Designing a nanobody against ribosome-binding factor A

The target is bacterial ribosome-binding factor A.

Target sequence: MASSHRVGRVRETLMREFSDIVRGLKDPRVRFVTVVDTDVSPDLRYATMYVSVIGSEEARIGATKALQGATAYIRREVARRLPMRYVPEISVTYDETAERAARLTLLIDRANAGESTAVEDAESPS

Starting nanobody, numbered sequentially along the chain: QVQLQESGGGLVQAGGSLRLSCAASGNILRVVNSGWYRQAPGKERELVAGINENGDLNYADSVKGRFTISRDNAKNTVYLQMNSLKPEDTAVYYCAVVIRLRNSGGTKSRYWGQGTQVTVSS

The predicted pose of the binder on its target:
Amino acid sequence: MASSHRVGRVRETLMREFSDIVRGLKDPRVRFVTVVDTDVSPDLRYATMYVSVIGSEEARIGATKALQGATAYIRREVARRLPMRYVPEISVTYDETAERAARLTLLIDRANAGESTAVEDAESPS
Amino acid sequence: QVQLQESGGGLVQAGGSLRLSCAASGNILRVVNSGWYRQAPGKERELVAGINENGDLNYADSVKGRFTISRDNAKNTVYLQMNSLKPEDTAVYYCAVVIRLRNSGGTKSRYWGQGTQVTVSS
Repeated sequence: MASSHRVGRVRETLMREFSDIVRGLKDPRVRFVTVVDTDVSPDLRYATMYVSVIGSEEARIGATKALQGATAYIRREVARRLPMRYVPEISVTYDETAERAARLTLLIDRANAGESTAVEDAESPS
Repeated sequence: QVQLQESGGGLVQAGGSLRLSCAASGNILRVVNSGWYRQAPGKERELVAGINENGDLNYADSVKGRFTISRDNAKNTVYLQMNSLKPEDTAVYYCAVVIRLRNSGGTKSRYWGQGTQVTVSS
């Protein structure tokens, strides 16, 4: 297991490289994709790329498929750019979908508990 | 730590013009991607226009030639110029921005405006 400081450094480095690689992809389906966050497993073997898309629902689905099909290419680009002994396996998660699912779960929990609260769109608790 | 201020909506006669603004303030390094969405009563929210980090533009077919998205990076503001407005443009308009936050290790977040009503009378 890598230290939390090393995991954090790798996460930040991969976040930059993923953003640069995705911005350079020529597939028109990913033109409005943004890499919003990256997680890296403690053993540095797996990385998750979180993405957001400005577009129609169909465009968002197409962008996700394009990125999922490009993970091997993205991994090879990371290997060329970084002096890493082992480049993590890469998966792609659509961040807006995860936020929608979390909001729905919260609304269901509030209805069951009888609470009334508003969920702020696009605001993190930072 | 990020606030969006939308303005520019209102009531206008068909053929008229409105200009929407969405200004972002707070813990912002820069605005990366932006868009305007709209939602009419009983309909799903739809994309109207988008602008990405490279300046590429995306418009819904129904607004091409009439609407123009633009931005001012120095002011962290996104605009939608709406010309030749039609009654079917009546909707609540929402800005959506993806923002790179200060001191976040490169993390970005998506934010939605509160919505501004646009009503086009015939």

All structures and binding outcomes here are predicted by computation rather than measured.

Trial 1 changes the binder's aspartate 56 to proline, glycine 106 to arginine and arginine 110 to lysine. The variant ranks far lower than the starting design. Originally, Asp56 in CDR2 rests against target Arg31, while in CDR3 Gly106 grazes target Met15 and Arg110 hydrogen-bonds to the backbone of target Val53. The variant cannot be placed reliably, and no one substitution can be blamed.

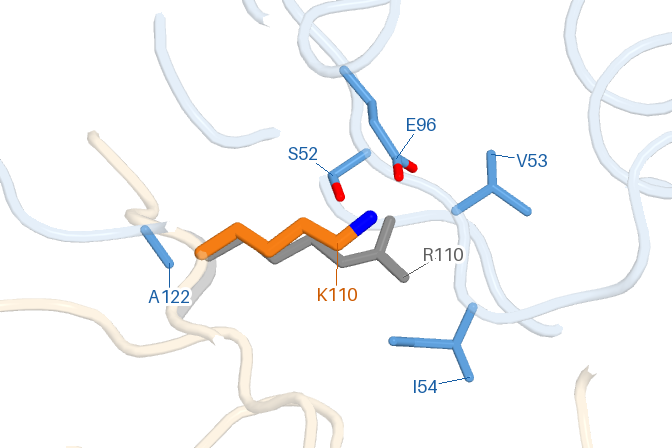
Arginine 110 to lysine, overlaid on the earlier pose near target Ser52, Val53 and Ile54, with the old side chain gray, the new one orange and target residues blue. These views use one predicted model apiece and draw its polar contacts as dashes; the text follows the consensus of the predictions, so the two can differ.

Trial 2 changes asparagine 33 to phenylalanine, glycine 106 to tryptophan and threonine 107 to lysine. Predicted binding is much weaker, with no dependable binding mode. Binder Asn33 in CDR1 had hydrogen-bonded to target Thr34 and the Phe32 backbone, and binder Thr107 to target Arg11. A phenyl ring cannot replace asparagine's bonds, which may contribute.

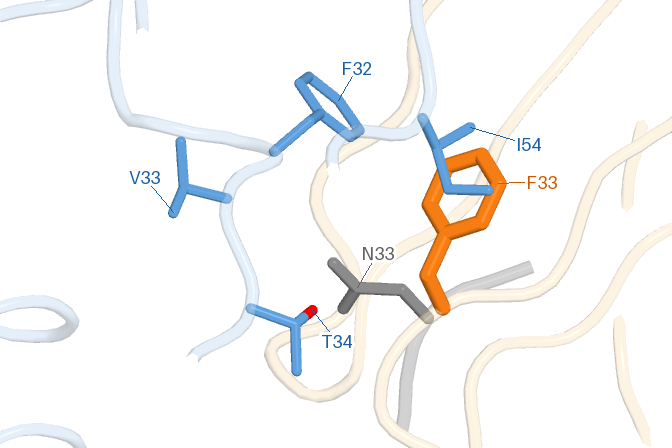
Asparagine 33 to phenylalanine, overlaid on the earlier pose near target Phe32, Val33 and Thr34.

Trial 3 alters CDR2 with glycine 50 to leucine, asparagine 52 to serine and glutamate 53 to tyrosine. The predicted effect is strongly negative, and the pose becomes uncertain. Binder Asn52 had bonded to the target's Arg31 backbone and lain against its Phe32, while binder Glu53 formed a salt bridge with target Arg23. Tyrosine removes that charge, and leucine adds bulk near target Phe32 and Ile54.

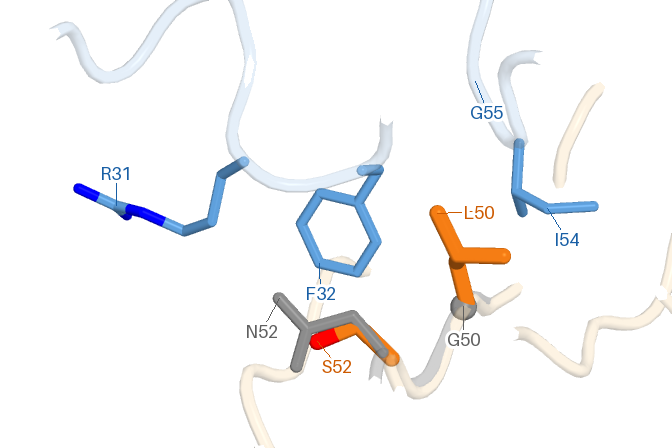
Glycine 50 to leucine and asparagine 52 to serine, overlaid on the earlier pose near target Arg31, Phe32 and Ile54.

Trial 4 combines glycine 35 to methionine, asparagine 52 to methionine and lysine 108 to valine. It ranks far lower and yields no credible complex. Binder Gly35 had just reached target Ile54, and Lys108 had lain along the target's Thr34 to Val36 strand, hydrogen-bonding to its backbone and to Ser19. The new side chains at 52 and 108 cannot hydrogen-bond, but their effects are inseparable here.

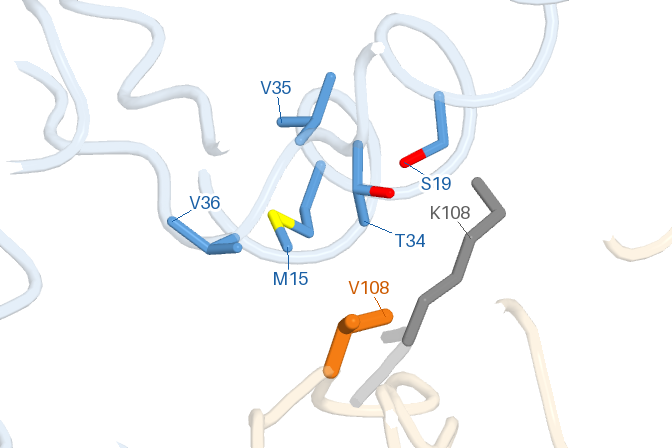
Lysine 108 to valine, with target Ser19, Thr34, Val35 and Val36.

Trial 5 changes only aspartate 56 to threonine. Predicted binding is greatly reduced. The binder's aspartate had rested on target Arg31, whereas the threonine variant has no trustworthy pose. A negative charge beside that arginine may matter, although no salt bridge was modelled.

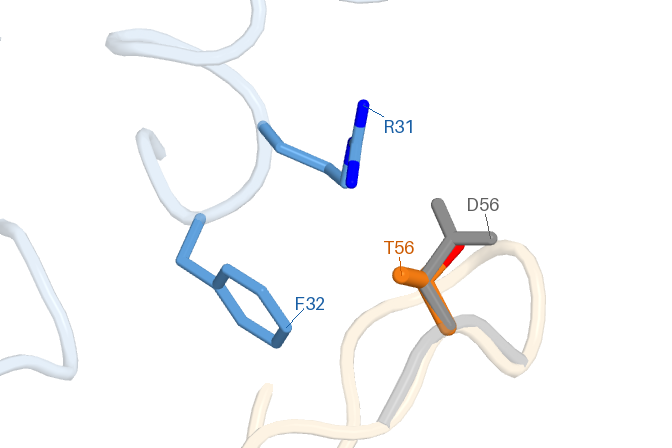
Aspartate 56 to threonine, overlaid on the earlier pose near target Arg31 and Phe32.

Trial 6 changes valine 98 to phenylalanine in CDR3. Predicted binding is stronger. Valine packed only against target Thr34, but the ring also reaches Val36, Ser52 and Ile54, probably covering this largely nonpolar surface more fully. The pose shifts, with binder Asn33 now bonding to the target's Val33 backbone and binder Arg110 releasing target Val53. Phe98 is carried forward.

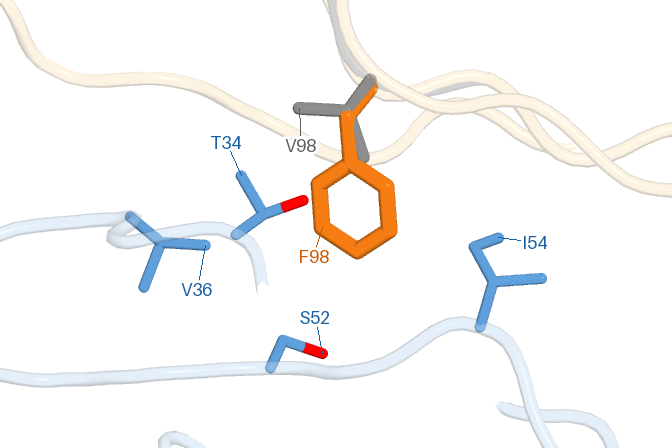
Valine 98 to phenylalanine, with the old binder overlaid on the new pose, beside target Thr34, Val36, Ser52 and Ile54.

Trial 7 introduces serine 34 to alanine, asparagine 58 to lysine and lysine 108 to valine. The variant ranks higher than the best design so far, and all three are kept. Binder Lys58 retains the contact with target Phe32 and adds a hydrogen bond to the backbone of target Ile54, which binder Leu47 now packs against. Binder Ala34, like the serine, only brushes that isoleucine.

Binder Val108 gives up bonds to target Ser19 and Val35 but sits on Thr34 and Val36, keeping the backbone pairing with Val36, as suits a residue that favors strands. Binder Thr107 loses its bond to target Arg11. Credit cannot be divided, but valine is tolerated here, which points toward the methionines as the trouble in trial 4.

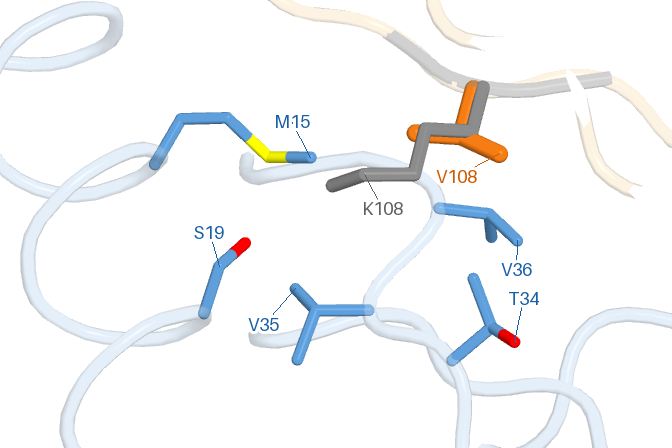
Lysine 108 to valine, with target Ser19, Thr34, Val35 and Val36.

Trial 8 changes asparagine 33 to leucine, glycine 50 to aspartate and asparagine 52 to histidine. The predicted effect is sharply negative, with no convincing pose. The binder loses the amides that bonded to target Arg31, Val33 and Thr34, and gains a charge near the target's nonpolar Phe32 and Ile54. Either could be costly.

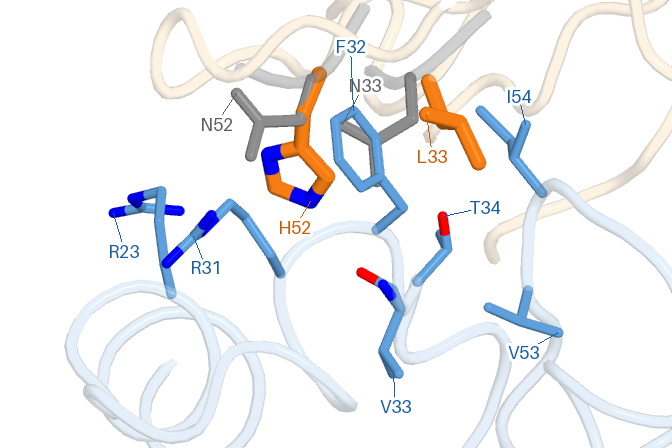
Asparagine 33 to leucine and asparagine 52 to histidine, overlaid on the earlier pose near target Arg31, Phe32, Val33 and Thr34.

Trial 9 changes valine 32 to isoleucine, phenylalanine 98 to valine and arginine 100 to phenylalanine. Predicted binding is far weaker. Binder Ile32 packs more closely on target Thr34, but Val98 gives up target Val36, Ser52 and Ile54, and Phe100 loses arginine's faint contact with target Met15 and Ser19. As the pose shifts, binder Arg110 gains bonds to target Ser52 and Val53, while CDR2 loses contacts with target Arg23. Given trial 6, removing the ring at 98 likely explains part of the drop.

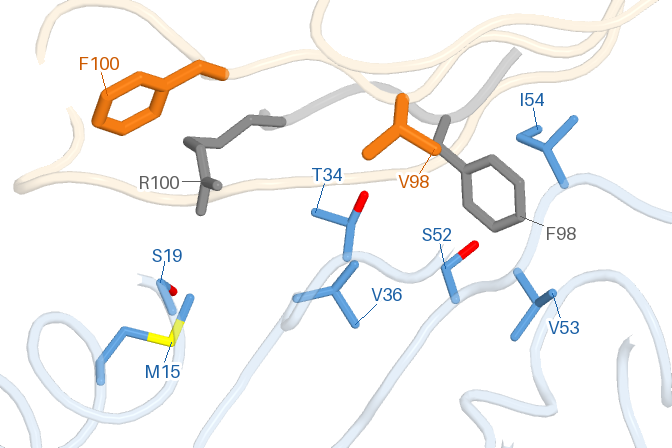
Phenylalanine 98 to valine and arginine 100 to phenylalanine, with target Met15, Ser19, Thr34, Val36 and Ile54.

Trial 10 combines asparagine 33 to phenylalanine, asparagine 52 to alanine and glycine 105 to leucine. It ranks far lower. The binder docks differently, with Phe33 on target Met1 and Pro42, Ala52 on target Asp43, and Leu105 on target Gln68, away from glycine's place near Glu12. The asparagines' hydrogen bonds may have helped specify the original site.

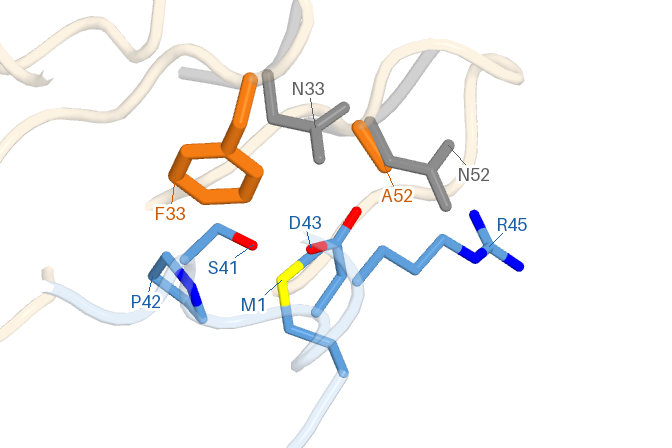
Asparagine 33 to phenylalanine and asparagine 52 to alanine, with the old binder overlaid on the new pose, near target Met1, Pro42 and Asp43.

Trial 11 changes asparagine 52 to phenylalanine alone. This is predicted to destabilize the complex severely, and no reliable pose emerges. The ring cannot make asparagine's bond to the target's Arg31 backbone and may crowd target Phe32. Since smaller replacements also appear in poorly ranked variants, the amide's particular fit seems a better explanation than size alone.

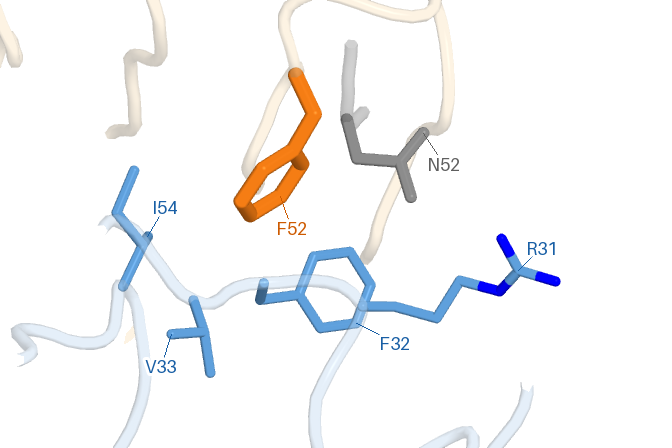
Asparagine 52 to phenylalanine, with target Arg31 and Phe32.

Trial 12 changes alanine 34 to phenylalanine in CDR1. Predicted binding is much reduced. Both side chains scarcely contact target Ile54, but neighboring binder Asn33 trades its bond to the target's Val33 backbone for packing on Ile54. The added bulk may distort the loop, though the contacts do not fully explain so large a loss.

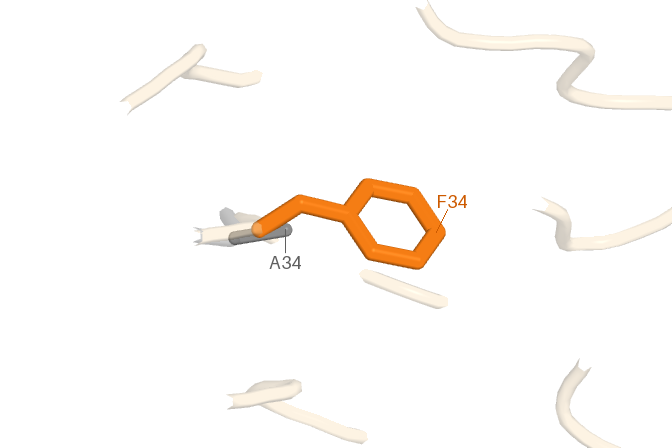
Alanine 34 to phenylalanine, with the old binder overlaid on the new pose and no target residue close enough to draw.

Trial 13 changes threonine 107 to arginine. Predicted binding is improved. Threonine only skimmed target Arg11, Met15, Val36 and Asp37, whereas the long, positive arginine forms a salt bridge with Asp37, the likely source of the gain. Arg107 joins the best design so far.

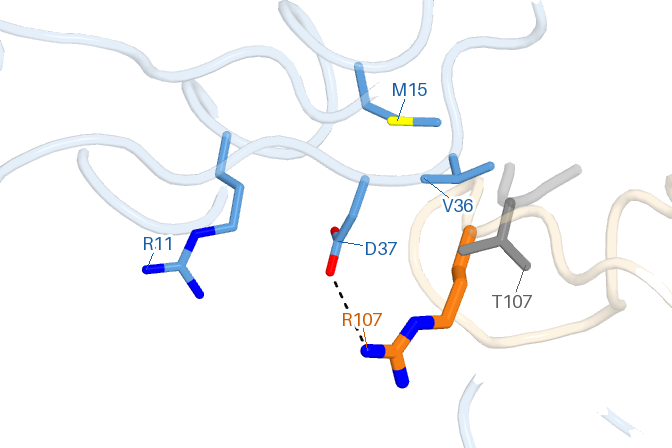
Threonine 107 to arginine, with target Arg11, Met15, Val36 and Asp37.

Trial 14 changes asparagine 33 to aspartate, leucine 57 to arginine and arginine 110 to glycine. The predicted effect is negative. Binder Asp33 keeps the bond to target Thr34 and gains a salt bridge with Arg23, but loses the bond to Val33. Binder position 57 stays marginal beside target Phe32. Binder Arg110 had by now held target Asp121 through packing, backbone pairing and a salt bridge, none of which glycine retains. The pose shifts and binder Phe98 leaves target Val36, so the losses plausibly outweigh the new charge pair.

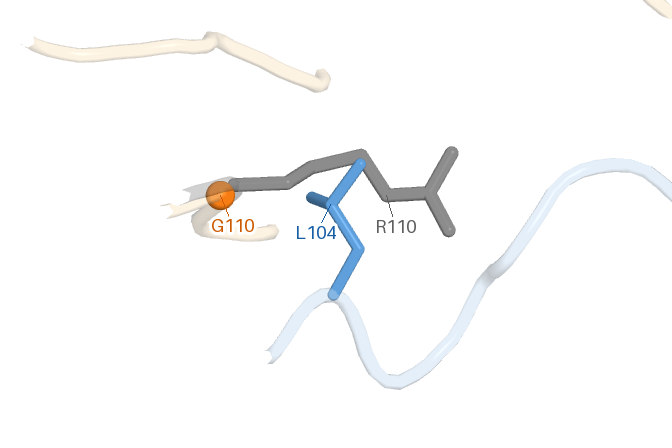
Arginine 110 to glycine, with the old binder overlaid on the new pose, near target Leu104.

Trial 15 introduces asparagine 33 to serine, glycine 50 to alanine and asparagine 52 to tyrosine. Predicted binding is far weaker, and the placement is unresolved. Serine may be too short for asparagine's bonds to target Val33 and Thr34, and alanine adds a methyl near target Phe32. Tyrosine resembles the phenylalanine of trial 11 and could suffice to explain the result.

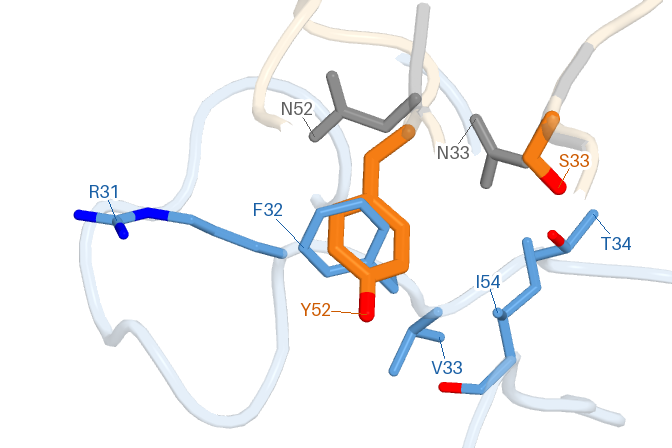
Asparagine 52 to tyrosine and asparagine 33 to serine, overlaid on the earlier pose near target Arg31, Phe32, Val33 and Thr34.

Trial 16 changes glycine 106 to arginine. It ranks lower than the best design so far. Where glycine only grazed target Met15, arginine packs against target Glu12, Met15 and Arg16 and makes a hydrogen bond involving backbone with Glu12. It also brings its positive charge close to Arg16, and that repulsion may outweigh the added contact.

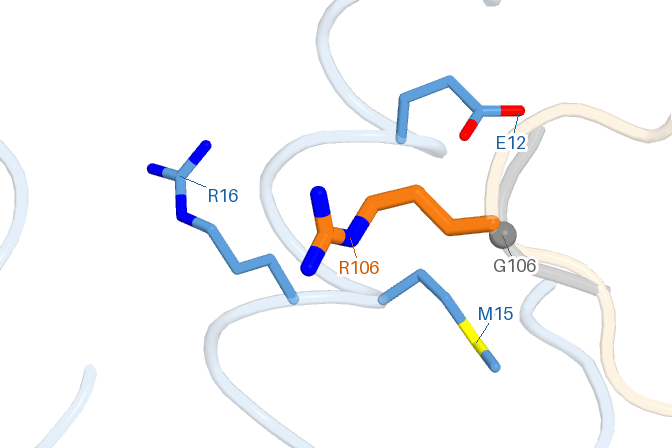
Glycine 106 to arginine, with target Glu12, Met15 and Arg16.

The overall best is the design from trial 13, carrying Ala34, Lys58, Phe98, Arg107 and Val108. It ranks far higher than the start, and its interface is predicted with confidence.

Final sequence: QVQLQESGGGLVQAGGSLRLSCAASGNILRVVNAGWYRQAPGKERELVAGINENGDLKYADSVKGRFTISRDNAKNTVYLQMNSLKPEDTAVYYCAVFIRLRNSGGRVSRYWGQGTQVTVSS

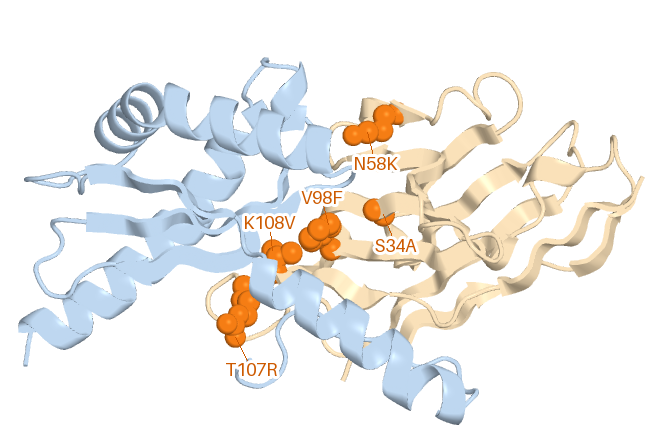
The whole final complex, with the target pale blue, the binder pale orange and side chains that differ from the start as orange spheres.

The predictions favor a binder that covers the target's Thr34, Val36, Ser52 and Ile54 with an aromatic ring at position 98 and pairs its backbone with target Val36 at position 108, where valine serves. Around target Arg31 to Thr34, they favor the binder's Asn33 and Asn52 for hydrogen bonding, with the clearer evidence for Asn52, and Asp56 beside Arg31. Binder Lys58 reaches the target's Ile54 backbone, though its own contribution is untested.

The favored design also matches charges, pairing binder Glu53 with target Arg23, binder Arg107 with target Asp37 and binder Arg110 with target Asp121, while the end of CDR3 and nearby framework lie along target Ser116 to Asp121. The predictions argue against rings at binder positions 34 and 52, threonine at 56, and arginine at 106 beside target Arg16. Keeping the binder's glycines at 35 and 50 is prudent, although they were only replaced alongside other substitutions.